The target is a putative endonuclease from the Terrabacteria group.

Target sequence: MAEKFYFYVLHCADNTLYAGYTVDLEKRFLAHSNGQGAKYTRIKTRQPLQLIYSESYPTKSLAMQREYQFKQLTRSEKENFLATKNVYFNDNKIKKR

Starting antibody Fv, with VH and VL each numbered sequentially: VH: QVQLVQSGAEVKKPGASVKVSCKAFGYTFTKYLIHWVRQAPGQGLEWVGWIVPRNAKTNYAQKFQGRVTMTRDTSISTAYMELSRLRSDDTAVYYCARLHGTQQAYGIWGQGTMVTVSS VL: DIQMTQSPSSVSASVGDRVTIACRASESLFLDLNWYQQRPGKAPQLLIYAADKLFSGVPSRFSGSGSGTDFTLTINSLQPEDFATYYCQQTTRAPYTFGGGTKLEIK

All structures and outcomes described here are computed predictions, and none has been tested by experiment.

## VL R93→N

With VL R93→N, the modelled interface deteriorates. The arginine, in CDR-L3, lies against target L73 and E77 and forms a salt bridge with the glutamate. The asparagine mutant cannot be placed reliably, so the loss of reach and positive charge is only a plausible cause. The starting sequence remains the working design.

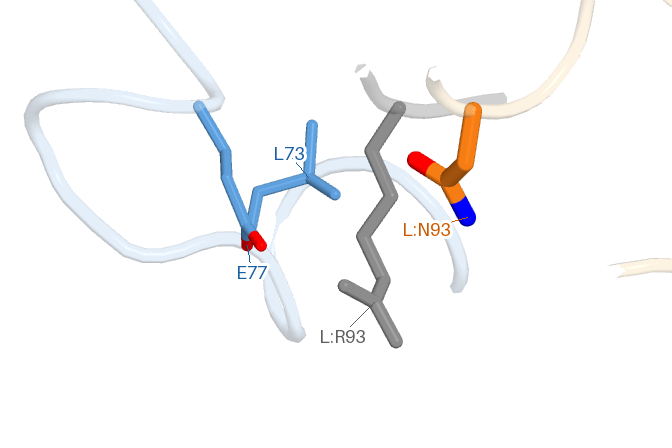
VL R93→N beside target L73 and E77, with the old side chain in gray, the new one in orange and target residues in blue. These views use one predicted model apiece and draw its polar contacts as dashes; only those that persist from model to model count as bonds in the text.

## VL Y96→K

The CDR-L3 mutant VL Y96→K scores below the working design and is set aside. The tyrosine only grazes target N80 and T84, and the lysine mutant gives no dependable structure. A charge may be costly to accommodate here, but the contacts do not settle the matter.

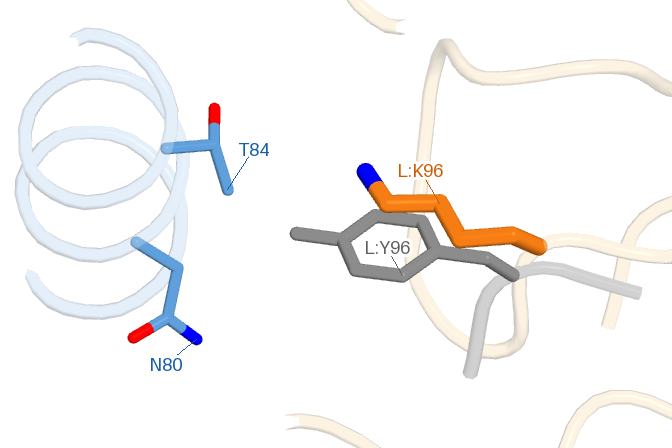
VL Y96→K with target N80 and T84.

## VH T102→Q

Substituting VH T102→Q in CDR-H3 leaves predicted affinity about level. Both side chains merely brush target K85, so the longer amide appears to add nothing. Threonine stays.

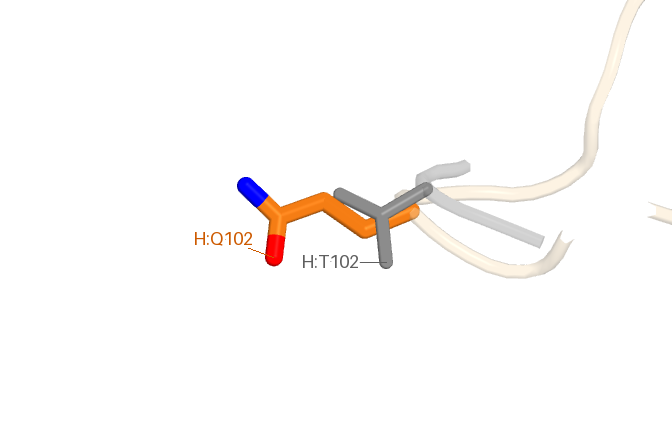
VH T102→Q, with no target residue near enough to be drawn.

## VH L99→Q

Predicted affinity rises sharply with VH L99→Q, also in CDR-H3. Leucine hardly reaches target T84, whereas glutamine hydrogen-bonds to its backbone. An amide of similar bulk probably satisfies a polar group that a hydrocarbon cannot.

Other residues also engage: VH T102 packs against target K85 and gains a backbone hydrogen bond with it, and VH K57 meets target A83. VL R93 stops packing against target E77. This mutant becomes the working design.

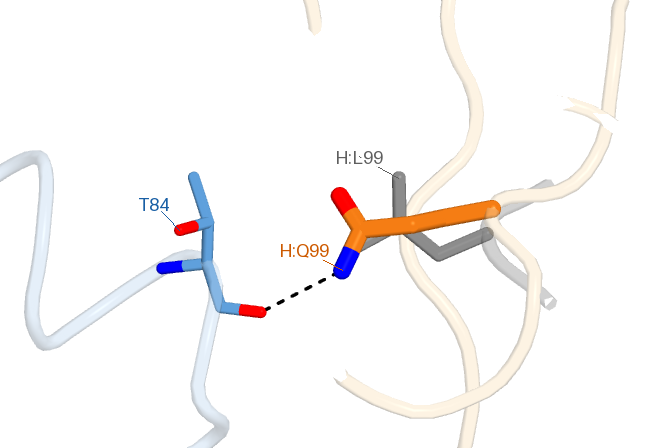
VH L99→Q next to target T84.

## VH T102→S

VH T102→S lowers predicted affinity and is not kept. Serine preserves the backbone hydrogen bond with target K85 but loses the packing against it. Now that this part of CDR-H3 rests on the target, the methyl group that distinguishes threonine from serine seems to matter.

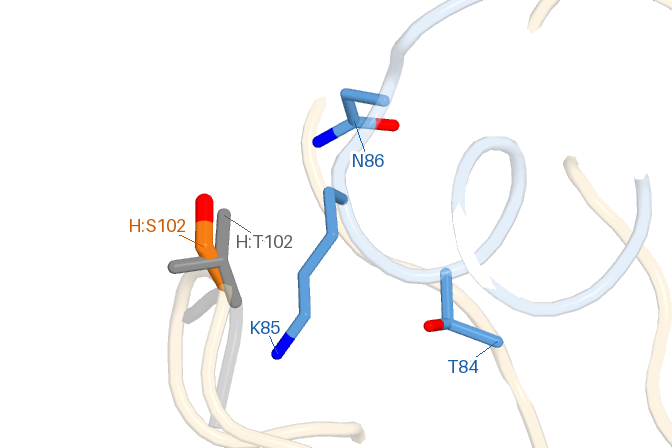
VH T102→S with target T84, K85 and N86.

## VL F30→Y

The modelled interface deteriorates severely with VL F30→Y in CDR-L1, so phenylalanine stays. Its ring lies against target Y57, L62, Q65 and R66. Tyrosine exchanges the Y57 contact for Q69 and hydrogen-bonds to the L62 backbone, while VL D32 and T92 lose their hydrogen bonds to target Q69. Fitting a hydroxyl against this helix may cost more than the new bond returns.

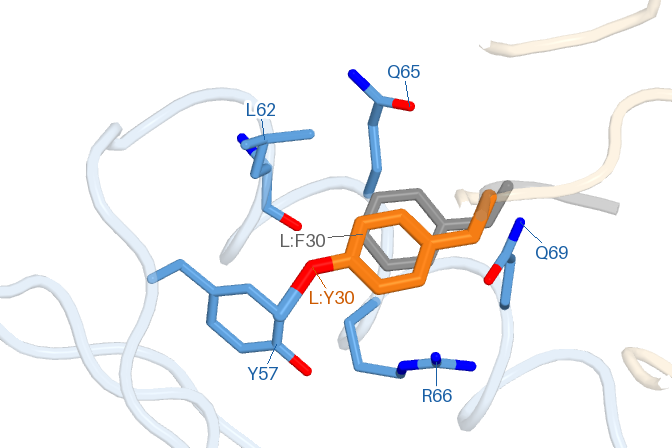
VL F30→Y among target Y57, L62, Q65, R66 and Q69.

## VH L33→T

In CDR-H1, VH L33→T scores below the working design and is dropped. Leucine's packing against target T84 gives way to a hydrogen bond with that residue's backbone, and VH V52 picks up target A83. Since VH Q99 already bonds to the T84 backbone, nonpolar cover is probably the more useful contribution from this position.

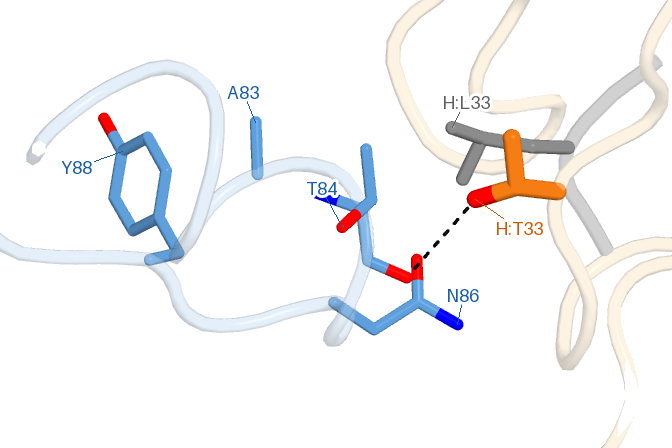
VH L33→T near target A83, T84, N86 and Y88.

## VL F30→L

VL F30→L improves the modelled interface and joins the working design. Leucine keeps contact with target L62, Q65 and R66 and trades Y57 for Q69. VL L31 now meets target L62, and VH K57 packs against and hydrogen-bonds to target N80, although VH W50 loses target A83.

The hydrogen bonds from VL D32 and T92 to target Q69 disappear, just as with tyrosine, so their loss alone cannot explain that mutant's result. A compact, nonpolar side chain may let the surrounding residues settle better.

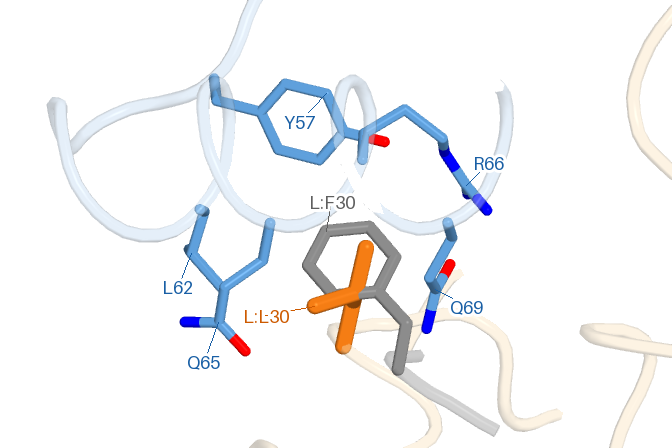
VL F30→L among target Y57, L62, Q65, R66 and Q69.

## VH K57→Y

Predicted affinity falls with VH K57→Y in CDR-H2. Tyrosine still hydrogen-bonds to target N80, but the lysine's packing against N80 and A83 is gone, as is the contact between VH R54 and target Y88. A flexible chain apparently follows this surface better than a rigid ring, and lysine is retained.

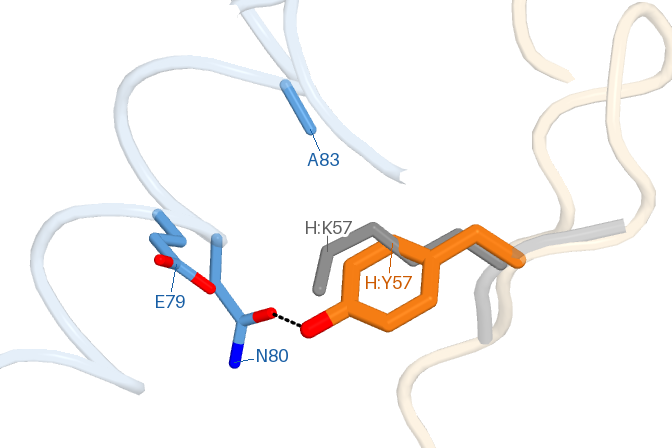
VH K57→Y with target E79, N80 and A83.

## VH W50→G

The CDR-H2 mutant VH W50→G scores far below the working design and is discarded. Tryptophan covers target N80 and T84, while glycine makes no lasting contact. VH K57 also loses its hold on target N80 and A83, which suggests that the large ring supports neighbouring contacts as well as its own.

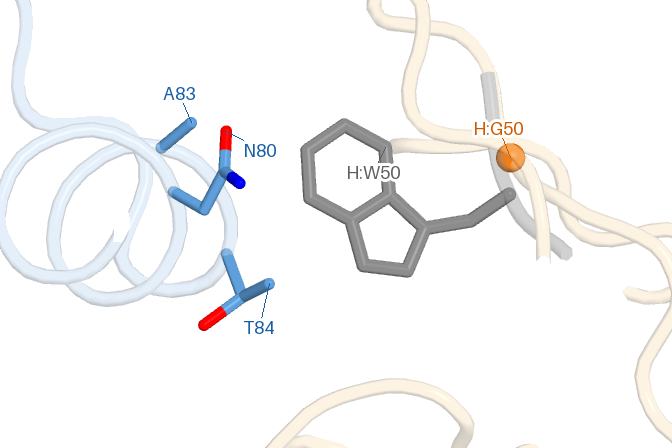
VH W50→G facing target N80, A83 and T84.

## VL Y96→L

VL Y96→L makes little difference to the modelled interface, and tyrosine is kept. Its faint contact with target T84 disappears with leucine at no evident cost. The earlier lysine result therefore more likely reflects the added charge than the missing ring, although the two were tested in different backgrounds.

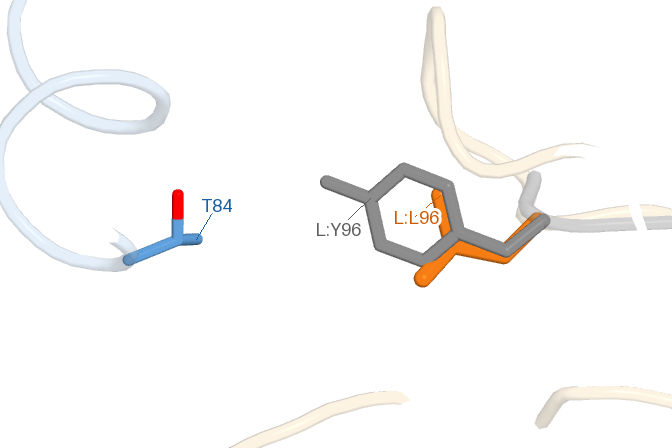
VL Y96→L near target T84.

## VH W50→Y

With VH W50→Y, predicted affinity falls, though less steeply than with glycine. Tyrosine keeps contact with target T84, which VH Q99 now also packs against, but no longer covers target N80. The smaller ring seems only a partial replacement, so tryptophan remains.

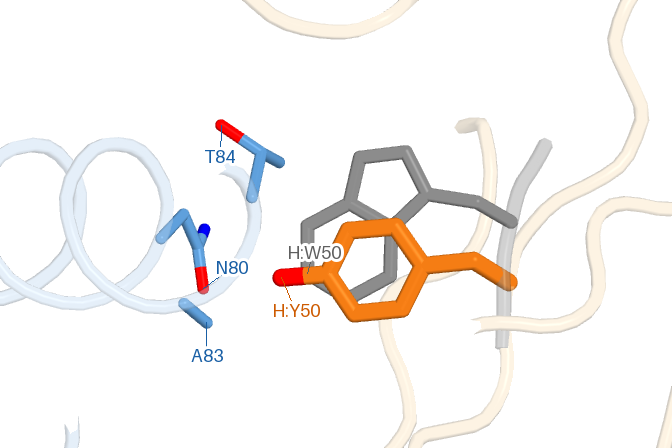
VH W50→Y facing target N80, A83 and T84.

## VH Q104→V

VH Q104→V in CDR-H3 scores above the working design and is carried forward. Glutamine both hydrogen-bonds to and packs against target T84, whereas valine only packs. The contacts alone do not explain the gain. Possibly a short, branched side chain covers the threonine without the cost of immobilizing a flexible amide and stripping away its water.

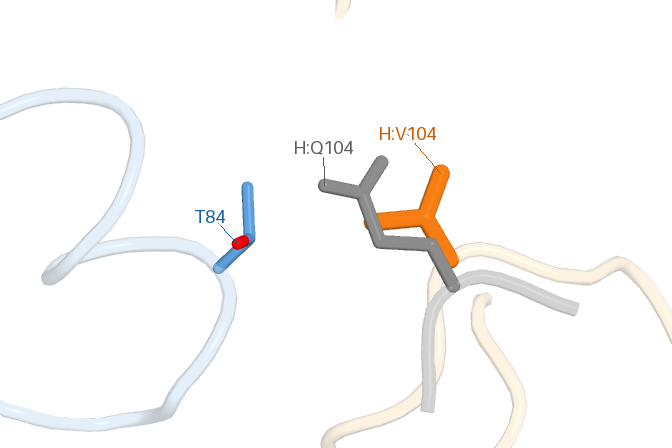
VH Q104→V next to target T84.

## VH W50→S

VH W50→S causes a large fall in predicted affinity and is rejected. Tryptophan now spans target N80, A83 and T84, none of which serine contacts consistently. Farther away, VL L31 loses target Y57. As with glycine, a small residue probably leaves this helical surface uncovered.

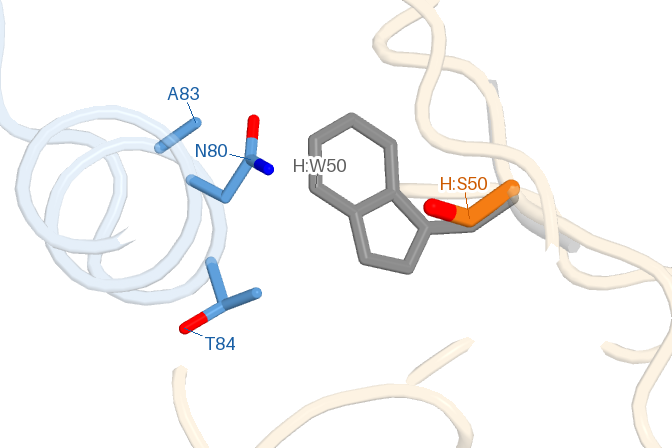
VH W50→S facing target N80, A83 and T84.

## VL L30→F

The reversion VL L30→F scores about level with the working design, so leucine stays. Phenylalanine keeps target L62, Q65, R66 and Q69 and adds Y57. Meanwhile, VL L31 loses target Y57 and VH K57 loses target N80, so the changes may offset each other. Leucine's earlier advantage does not reappear with VH V104 present, and should be read cautiously.

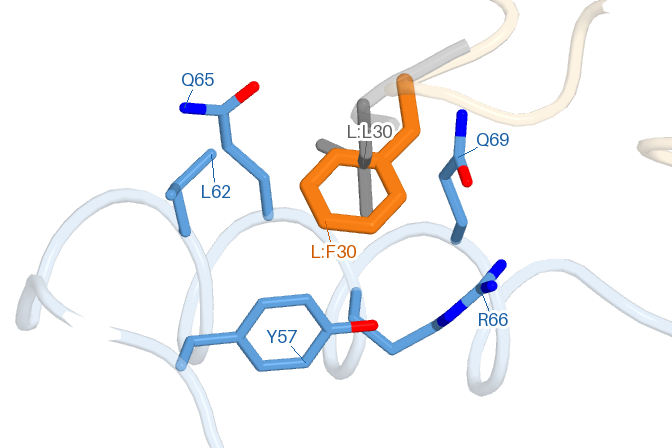
VL L30→F among target Y57, L62, Q65, R66 and Q69.

## What the predictions favor

The best design combines VH L99→Q/Q104→V with VL F30→L. It scores far above the start, and its interface is predicted with confidence.

Final sequence: VH: QVQLVQSGAEVKKPGASVKVSCKAFGYTFTKYLIHWVRQAPGQGLEWVGWIVPRNAKTNYAQKFQGRVTMTRDTSISTAYMELSRLRSDDTAVYYCARQHGTQVAYGIWGQGTMVTVSS VL: DIQMTQSPSSVSASVGDRVTIACRASESLLLDLNWYQQRPGKAPQLLIYAADKLFSGVPSRFSGSGSGTDFTLTINSLQPEDFATYYCQQTTRAPYTFGGGTKLEIK

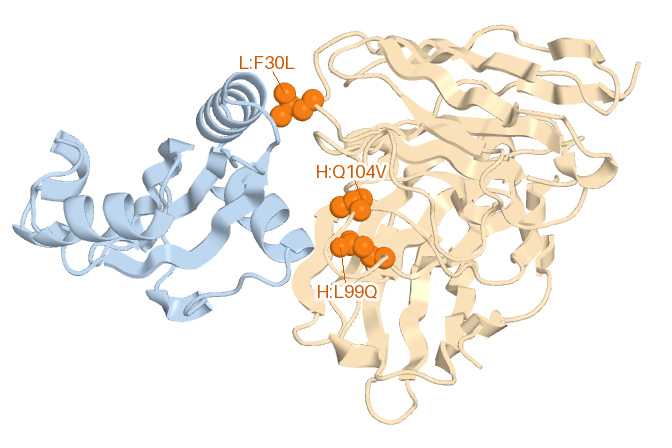
The final complex, with the target in pale blue, the binder in pale orange and side chains that differ from the start as orange spheres.

Along target N80 to K85, the predictions favor close packing with selectively placed hydrogen bonds. VH position 50 prefers tryptophan to every smaller residue tried. Around target T84, glutamine at VH 99 bonds to the backbone, while leucine at VH 33 and valine at VH 104 supply nonpolar cover. Flexible VH K57 suits target N80 and A83, and VH T102 suits target K85. VH V52 and R54 rest against target Y88 but were not varied.

On the target helix from L62 to Q69, the predictions favor leucine or phenylalanine at VL 30, beside a salt bridge from VL D32 to target R66. Arginine is preferred to asparagine at VL 93 in the starting design, though it is not among the main final contacts.

The changes to avoid are small residues at VH 50, tyrosine at VL 30 or VH 57, serine at VH 102 and lysine at VL 96. An added hydrogen bond is no guarantee of higher predicted affinity: it accompanies a gain at VH 99, where there was little contact to lose, but a loss at VH 33 and VL 30, where nonpolar side chains already packed against the target.